# Mutating a nanobody against a bacterial pilin assembly protein

The target is a bacterial pilin assembly protein, or possibly one domain of it. The site combines helical surfaces, which carry both acidic and hydrophobic side chains, with the loops beside them.

Target sequence: MNAKQFVENWVKLRSELLLSFMNAHEESEVAARIAALELTPKQHEQLRAILDSVLRDTMYTLLLGLDGAASIGGEQQTYTLHDESGNLISDCGELEAAAWEAFHGQDQAPEGD

The binder was a 124-residue nanobody, with this starting sequence: QVQLQESGGGLVQAGGSLKLSCTASGLTFSKYSMGWFRQIARKKREFVASIFSFIYMTNYLDSVKGRFIISRDDAKNTLYLQMNSLKPEDTAVYYCAALESPYGSRNEERYDYWGQGTQVTVSS

Computed backbone of the complex, before any changes:
């Protein structure tokens, strides 16, 4: 597993968590609290966008911390991350680059006409 | 007309301290993540430290961790670098850089604006 594949799994998790949070039929505390707000459809979509941004920002900064590209809780370390086969996932800023592309590459999408 | 102006460079003895400043104009400073880079003679420009606009997260080059402290004062549009326990190897031209993003980067190519640089010379 390389840095790109690792980050792609985090992108999948982002989508799964967002769907779970916004699904009124989920038994999670988050889904229950959102359902209790009885939001209009417009407000529901606005909340979805907010939570999506929260997930993006949180996951991106955690990946930076794992790559030694940011301090987490005031501490910065150069971690080494390996898969179970011993392949190095984090090296030479590869996680930072993959995370930037996956979480912020879409921010450069063309303006809609 | 974004302008970044570094100051505070000079000559200092090994083991000494120096504080660099970078004053920014022509931008909304709180929207920018800020970085310090240095150019050692005949070497590629290297990342030194960054401070994000997002919750002021910091990132340091391994060789300066624990010696250098990056900080920012958004009210004064000013970025700082406190350099302690200076070594001859820290001798370089230091550059201030600005990136319109919540997140700083170690990659110099992501930074949109650059200062002119200030010389720091550490004698043994």
């Amino acid at each position: 597993m390389n840095a790109k594949q690792f980050v792609e799994n985090w992108v999948k998790l982002r989508s799964e968590l967002l769907l779970s949070f916004m699904n009124a039929h989920e038994e999670s505390e988050v889904a229950a609290r959102i359902a209790a707000l009885e939001l209009t459809p417009k407000q529901h979509e606005q909340l979805r966008a907010i939570l999506d941004s929260v997930l993006r920002d949180t996951m991106y900064t955690l990946l930076l911390g794992l790559d030694g590209a940011a301090s987490i809780g005031g501490e910065q370390q150069t971690y080494t991350l390996h898969d179970e086969s011993g392949n190095l996932i984090s090296d030479c800023g590869e996680l930072e680059a993959a995370a930037w592309e996956a979480f912020h590459g879409q921010d450069q999408a063309p303006e809609g006409d | 007309q974004v302008q970044l102006q570094e100051s505070g460079g000079g000559l200092v003895q090994a083991g000494g301290s120096l504080k660099l400043s970078c004053t920014a104009s022509g931008l909304t400073f709180s929207k920018y993540s800020m970085g310090w880079f240095r150019q050692i003679a005949r070497k590629k420009r290297e990342f030194v430290a960054s401070i994000f606009s997002f919750i002021y997260m910091t990132n340091y080059l391994d060789s300066v961790k624990g010696r250098f402290i990056i900080s920012r004062d958004d009210a004064k549009n000013t970025l700082y670098l406190q350099m302690n326990s200076l070594k001859p190897e820290d001798t370089a031209v230091y550059y201030c850089a600005a990136l319109e993003s919540p997140y700083g980067s170690r990659n110099e190519e992501r930074y949109d604006y650059w200062g002119q640089g200030t010389q720091v010379t550490v004698s043994s």

Numbering is sequential along each chain and follows no antibody scheme. All structures and effects were computed by comparing predicted interfaces, and none was measured.

At the start, the binder's CDR2 lay against the target's Thr61, Leu64 and the loop from Ala69 to Ser71, while nearby framework residues reached the target's Gln76. CDR3 spanned the target's Asp57, Tyr60, Asp67, Glu96 and Trp100. Each round mutated the working design, meaning the best one so far, and was compared with it.

## Round 1: Ser101Thr

For binding to the target, Ser101Thr was predicted to be inconsequential. This CDR3 serine only grazed the target's Trp100, and threonine made no lasting contact, so the extra methyl group apparently had little to gain or disturb. Serine stayed.

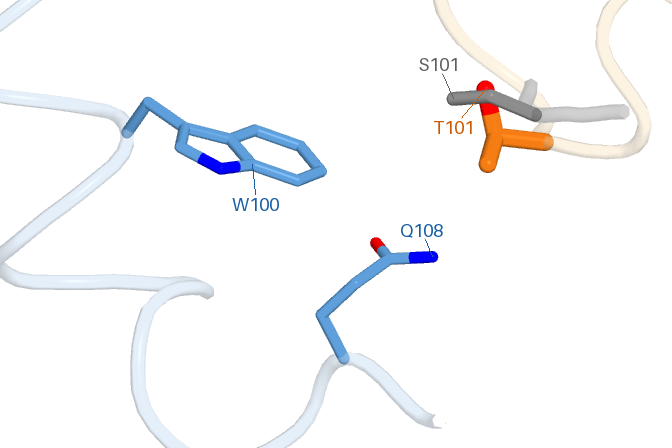
Ser101Thr near the target's Trp100 and Gln108, with the old side chain in gray, the new one in orange and target residues in blue. Throughout, dashed lines are the polar contacts of just the one model drawn; some don't hold up in repeat predictions, and the text doesn't count them.

## Round 2: Pro102Lys + Tyr103His

The modelled interface after Pro102Lys + Tyr103His was far more stable. In CDR3, Pro102 had made no steady contact, whereas lysine formed a salt bridge with the target's Asp57, despite the like charge of the target's Arg56 nearby. Tyr103 had hydrogen-bonded to that aspartate and packed against the target's Tyr60, Thr61 and His104. The smaller histidine kept the Tyr60 contact, reached Leu64 and hydrogen-bonded to Thr61.

Elsewhere, the binder's Leu99 settled against the target's Trp100, and the backbone of its Arg106 bonded to the target's Glu96. The pair plausibly divided the work, with a cation for the acid and a compact polar ring for the helix face, though their contributions cannot be separated. Both entered the working design.

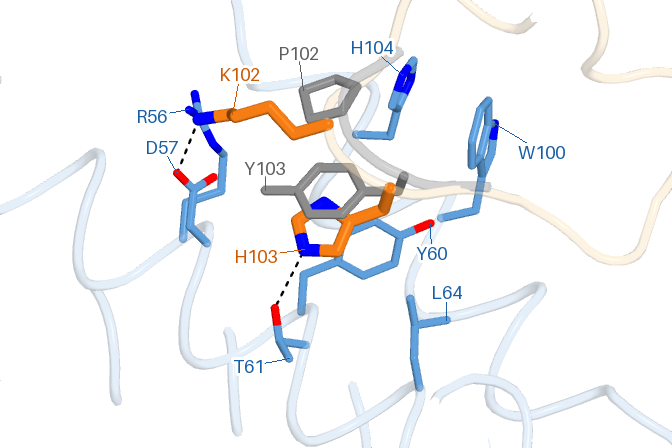
Pro102Lys + Tyr103His with the target's Arg56, Asp57, Tyr60, Thr61 and Leu64.

## Round 3: Gly104Tyr

Gly104Tyr sharply lowered predicted affinity. The CDR3 glycine had lightly brushed the target's Leu64 and Glu96, and with tyrosine the binder could not be placed reliably. There may be no room for a ring here, or the loop may need glycine's backbone freedom. Glycine was retained.

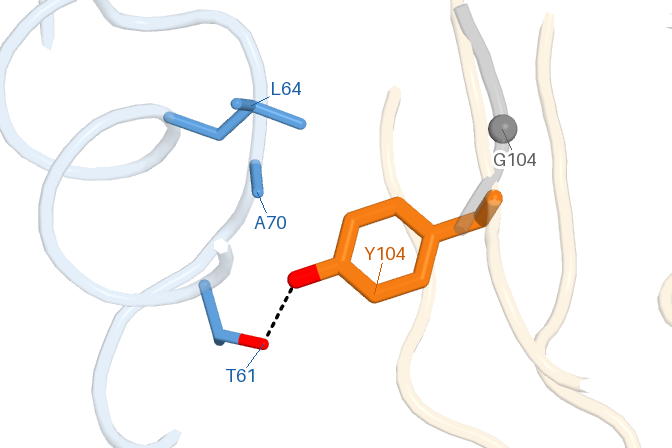
Gly104Tyr beside the target's Thr61, Leu64 and Ala70.

## Round 4: Ser101His + Ser105Trp

Ser101His + Ser105Trp produced much weaker predicted binding. In CDR3, Ser101 had barely met the target's His104, while Ser105 hydrogen-bonded to the target's Glu96. The variant had no convincing docked position. Replacing a small hydroxyl donor with an indole could break that bond and crowd the loop, but the histidine may also have contributed. Neither was kept.

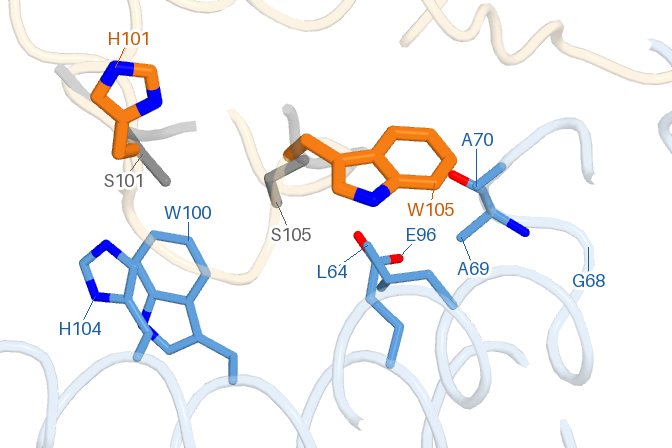
Ser101His + Ser105Trp, laid onto the earlier design's pose, near the target's Leu64, Glu96, Trp100 and His104.

## Round 5: Phe54Ser

For predicted binding, Phe54Ser was very harmful. This CDR2 phenylalanine had packed against the target's Asp57, and without it the binding mode became uncertain. Serine might seem a natural neighbor for an aspartate, but the ring's broad packing surface probably mattered more. Phe54 stayed.

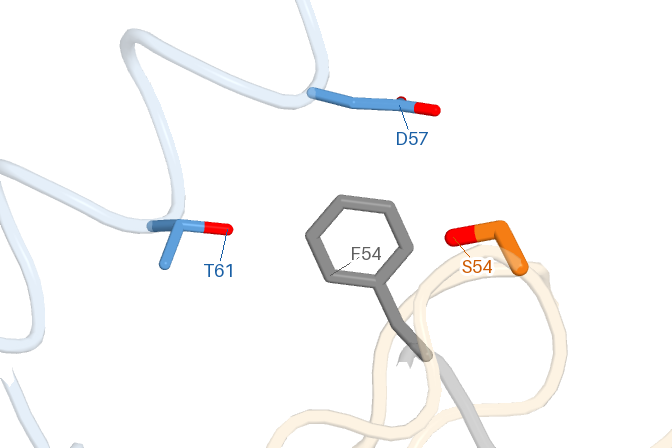
Phe54Ser beside the target's Asp57 and Thr61.

## Round 6: Arg106His + Arg110Gly

The interface after Arg106His + Arg110Gly was predicted to be far less stable. In CDR3, Arg106 had formed salt bridges with the target's Asp67 and Glu96, bonded to the Asp67 backbone and packed against Ala69. Arg110 had rested on the target's Trp100. No dependable complex emerged for the variant. Histidine is shorter than arginine and mostly neutral, and glycine offers no side chain to pack, so either loss could have mattered. The pair was dropped.

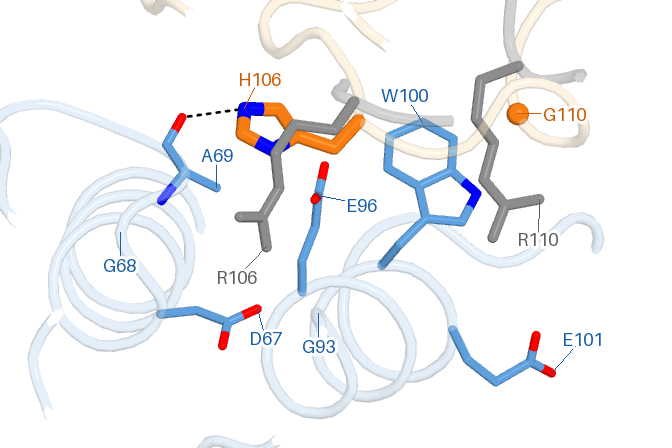
Arg106His + Arg110Gly with the target's Asp67, Ala69, Glu96 and Trp100.

## Round 7: Arg110Met

Arg110Met lowered predicted affinity. Methionine still packed against the target's Trp100, as arginine had, but the binder's Leu99 lost that tryptophan and its Arg106 lost the bond to the target's Asp67 backbone. A flexible hydrophobic chain may be a poor substitute for a flat, polar group against the indole, allowing CDR3 to shift. Methionine was not adopted.

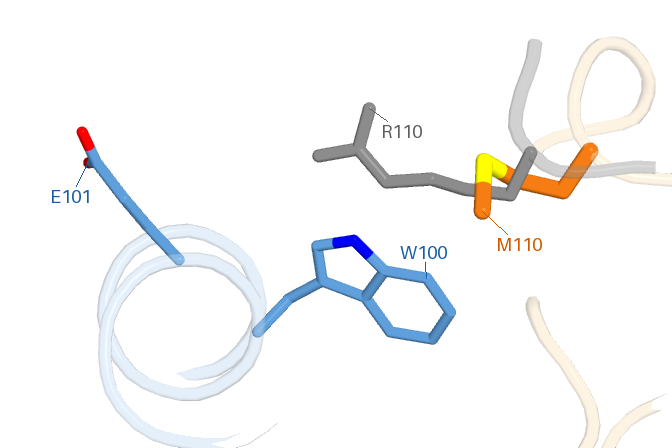
Arg110Met beside the target's Trp100 and Glu101.

## Round 8: Phe52Leu + Ser105Thr

What Phe52Leu + Ser105Thr produced was much weaker modelled binding. Phe52, in CDR2, had covered the target's Leu64 and Ala70, and Ser105 had bonded to the target's Glu96. Although both substitutions look conservative, the binder no longer docked convincingly. Leucine may underfill the hydrophobic patch, or threonine's branch may misalign the hydroxyl. The working design was unchanged.

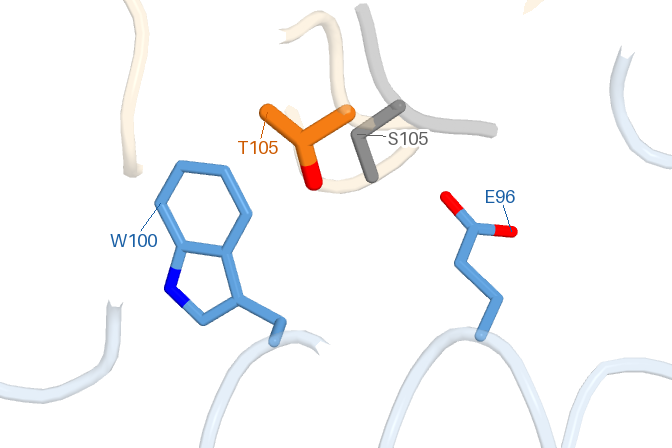
Ser105Thr near the target's Glu96 and Trp100.

## Round 9: Phe52Leu + Ser101Phe

Phe52Leu + Ser101Phe was predicted to be strongly harmful to binding. It again removed the ring over the target's Leu64 and Ala70, and put bulk where serine had only skimmed the target's His104. The placement was again unreliable. Sharing Phe52Leu with the previous round makes that mutation a suspect, but neither round isolated it. Both mutations were discarded.

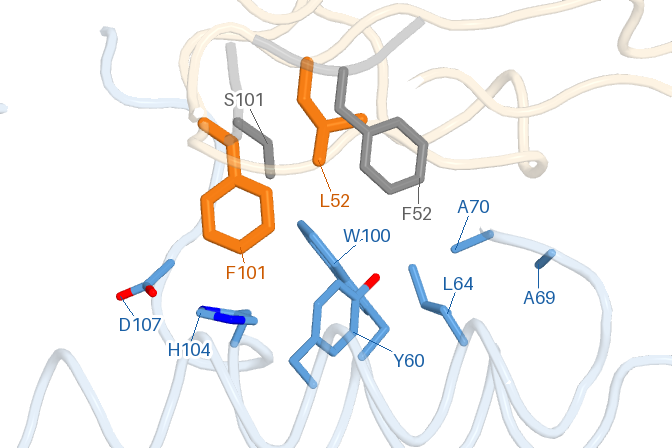
Phe52Leu + Ser101Phe with the target's Leu64, Ala70, Trp100 and His104.

## Round 10: Gly104Asp + Ser105Thr

After Gly104Asp + Ser105Thr, the computed interface was far less stable. Both original residues lay by the target's Glu96, the glycine grazing it and the serine bonding to it, and the variant found no trustworthy pose. Charge repulsion is possible, but a need for glycine's size or flexibility would also account for the tyrosine result. Threonine's share is unknown, and neither was kept.

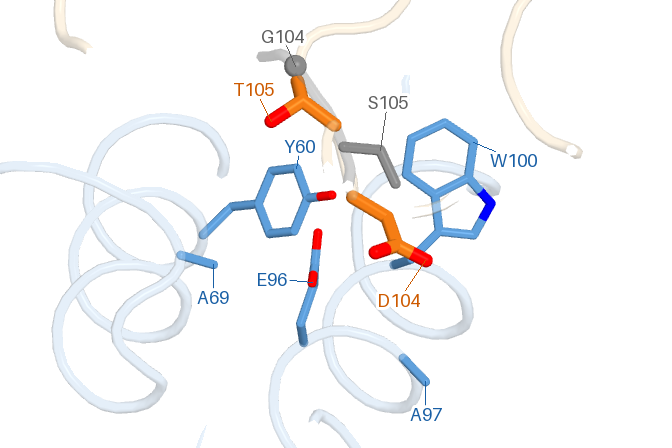
Gly104Asp + Ser105Thr, laid onto the earlier design's pose, near the target's Tyr60, Ala69, Glu96 and Trp100.

## Round 11: Phe52Leu + Arg106Ser

Phe52Leu + Arg106Ser greatly reduced predicted affinity. Serine has neither the reach nor the charge to bridge the target's Asp67 and Glu96 as arginine did, and the aromatic cover on the target's Leu64 and Ala70 went at the same time. With no credible complex to inspect, the blame could not be divided. The pair was rejected.

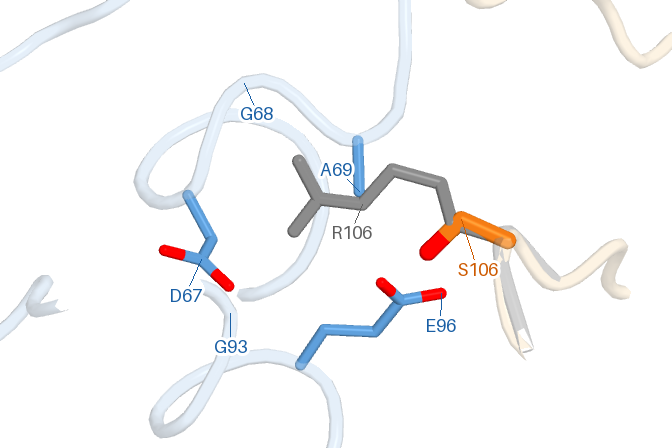
Arg106Ser, laid onto the earlier design's pose, near the target's Asp67, Ala69 and Glu96.

## Round 12: Ser101Gly + Arg106Ser

The prediction for Ser101Gly + Arg106Ser was much weaker binding. The docking again lost definition. Since Ser101 scarcely touched the target, losing arginine's salt bridges to the target's Asp67 and Glu96 is the likelier cause, although glycine could also have loosened CDR3. The working design stood.

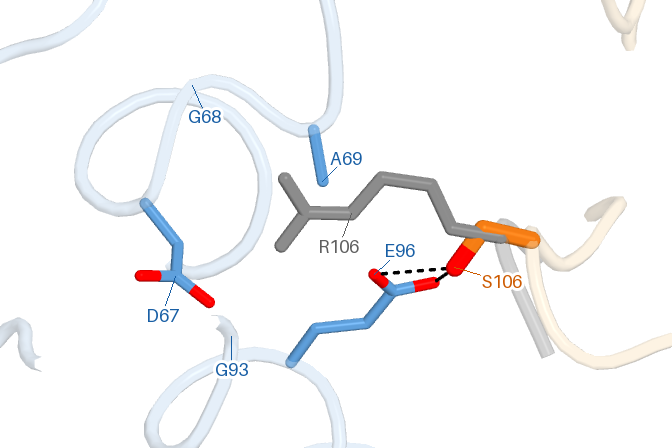
Arg106Ser with the target's Asp67, Gly68, Ala69 and Glu96.

## Round 13: Asn59Tyr + Arg110Ile

For binding to the target, Asn59Tyr + Arg110Ile was computed to be very harmful. Asn59, in CDR2, had packed on the target's Ala69 and hydrogen-bonded to its backbone and to Gln76. Tyrosine gave up those bonds and lay against Ala69 and Ala70. Isoleucine kept arginine's contact with the target's Trp100.

The binder's Met57 and His103 gained packing on the target's Ala70 and Asp57, respectively, but its Arg106 lost the bond to the target's Asp67 backbone, as it had with Arg110Met. An aliphatic residue at 110 may again have unsettled CDR3, though the contacts do not fully explain so large a drop. Neither mutation was carried forward.

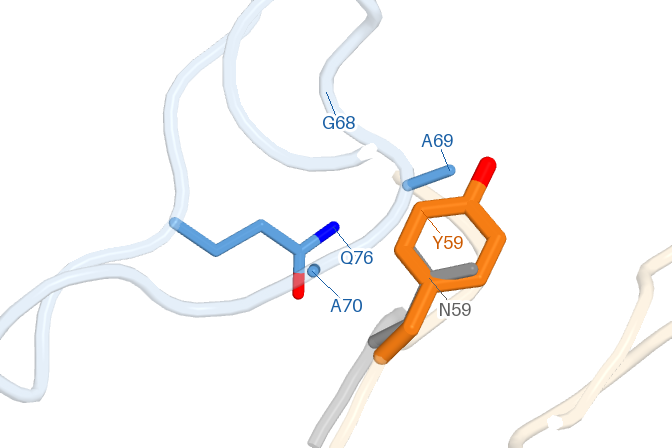
Asn59Tyr beside the target's Ala69, Ala70 and Gln76.

## Round 14: Met57Asn + Asn59Ile

The interface after Met57Asn + Asn59Ile was predicted to be more stable. In CDR2, Met57 had packed against the target's Thr61, whereas asparagine lay against Ser71 and hydrogen-bonded to its backbone. Isoleucine traded Asn59's hydrogen bonds for packing across the target's Ala69, Ala70 and Gln76. A polar group for exposed backbone and a compact hydrophobe for the alanines plausibly suit this loop, though neither was tested alone.

The changes also spread. The binder's Ser101 and the backbone of its Lys102 bonded to Asp107 in the target's C-terminal tail, and its Lys31 in CDR1 met the target's Ala109. In exchange, the binder's Phe52 left the target's Leu64, its Thr58 lost the backbone-to-backbone bond with the target's Ser71, and its Asp62 lost a bond to the target's Thr78. Both mutations joined the working design.

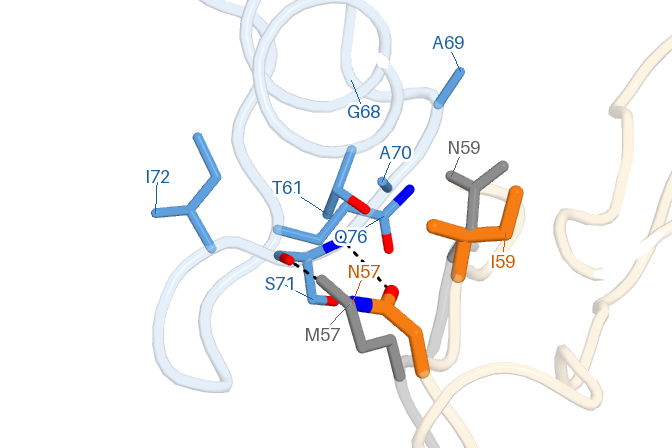
Met57Asn + Asn59Ile with the target's Thr61, Ala69, Ala70, Ser71 and Gln76.

## Round 15: Phe54His + Leu99Ala

Phe54His + Leu99Ala lowered modelled affinity substantially. Phe54 had packed on the target's Asp57 and Thr61, and Leu99 in CDR3 on the target's Trp100. Neither replacement held a contact. The binder's Asn57 gained packing on the target's Ala70, but the new contacts with the tail disappeared. Lost hydrophobic surface is a reasonable explanation, consistent with Phe54Ser. Both original residues stayed.

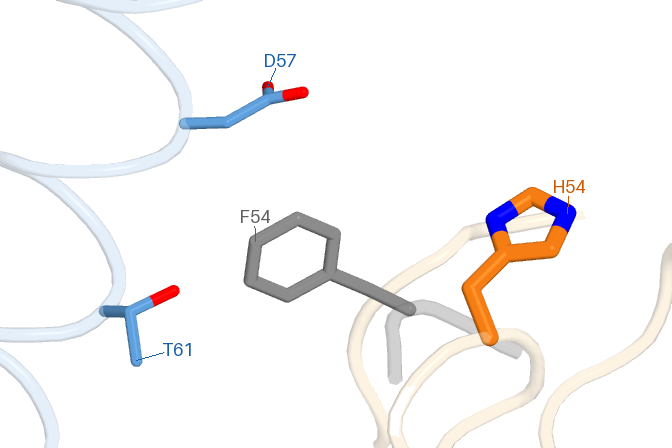
Phe54His beside the target's Asp57 and Thr61.

## Round 16: Phe52Asp + Leu99Tyr

Phe52Asp + Leu99Tyr gave much weaker predicted binding. Aspartate lost phenylalanine's packing on the target's Ala70, while tyrosine hydrogen-bonded to the target's Trp100 in place of leucine's packing. The tail contacts vanished again. A carboxylate is poorly suited to a nonpolar patch, and a hydrogen bond may not replace a snug fit against the indole. The pair was set aside.

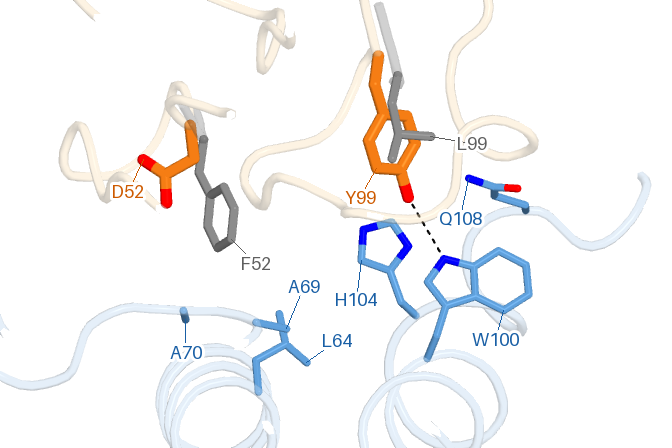
Phe52Asp + Leu99Tyr with the target's Leu64, Ala70 and Trp100.

## Round 17: Ile59Glu + Ser105Asp

Ile59Glu + Ser105Asp was predicted to harm binding severely. Ile59 had covered the target's Ala69, Ala70 and Gln76, and Ser105 had bonded to the target's Glu96. The variant could not be docked with confidence. One new acid would face nonpolar surface and the other would replace a hydrogen-bond donor beside a carboxylate, so both are plausible culprits. Neither was kept.

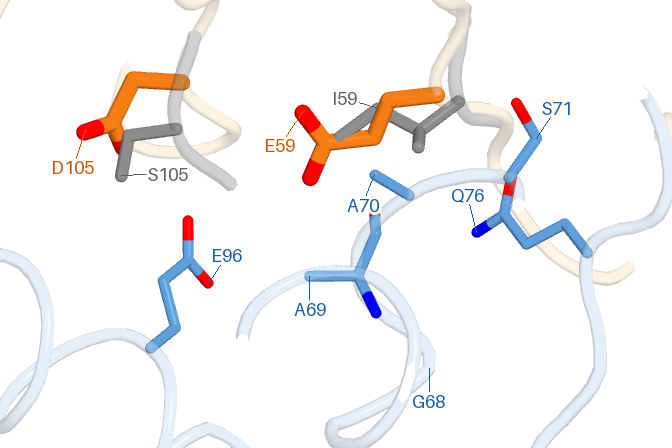
Ile59Glu + Ser105Asp near the target's Ala69, Ala70, Gln76 and Glu96.

## Round 18: Arg110His

The modelled interface after Arg110His was more stable. Histidine packed against the target's Trp100 as arginine had, and the binder's Phe52 regained the target's Leu64. Arginine and histidine both offer a flat, polar group to the indole, which methionine, isoleucine and glycine lack. The local contacts do not show why histidine did better than arginine. The mutation was kept.

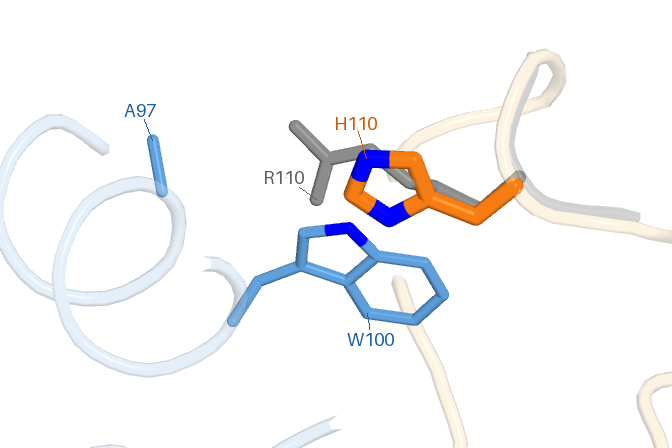
Arg110His beside the target's Ala97 and Trp100.

## The final design

The best design overall carried Met57Asn + Asn59Ile + Pro102Lys + Tyr103His + Arg110His. It was predicted to bind far better than the starting nanobody, with a confidently modelled interface.

Final sequence: QVQLQESGGGLVQAGGSLKLSCTASGLTFSKYSMGWFRQIARKKREFVASIFSFIYNTIYLDSVKGRFIISRDDAKNTLYLQMNSLKPEDTAVYYCAALESKHGSRNEEHYDYWGQGTQVTVSS

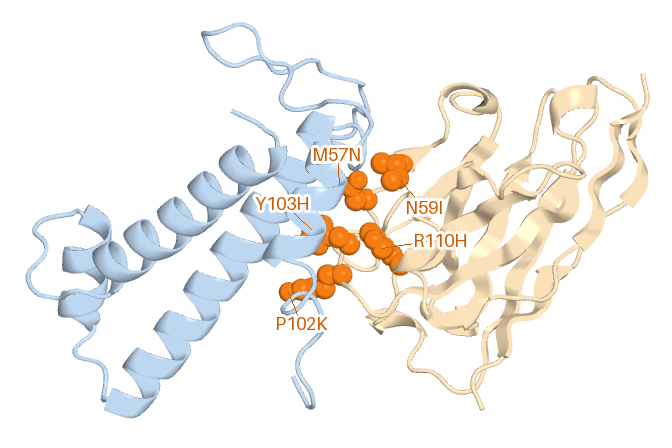
The whole final complex, with the target in pale blue, the binder in pale orange and side chains that differ from the start as orange spheres.

## What this target wants from a binder

In CDR3, the predictions favor long cations facing the target's acids: Lys102 for Asp57, and Arg106 for Asp67 and Glu96. They favor a compact polar ring at binder position 103, against the target's Tyr60, Thr61 and Leu64, with glycine and serine following at 104 and 105. The target's Trp100 was best served by leucine at 99 and histidine at 110. The binder's Ser101, Lys102 and His103 also bonded to the target's Asp107, although the tail contacts came and went between variants.

In CDR2, the predictions favor phenylalanine at 52, over the target's Leu64 and Ala70, and at 54, against the target's Asp57. The target's loop from Ala69 to Ser71 was best matched by asparagine at 57 together with isoleucine at 59.

They disfavor shrinking either phenylalanine or making it polar, removing the charge at 106, enlarging 104 or 105, putting acids at 52, 59, 104 or 105, and using an aliphatic side chain at 110. Among the unfavorable mutations, only Phe54Ser, Gly104Tyr and Arg110Met were tested alone, so the other cautions rest on pairs and are less certain.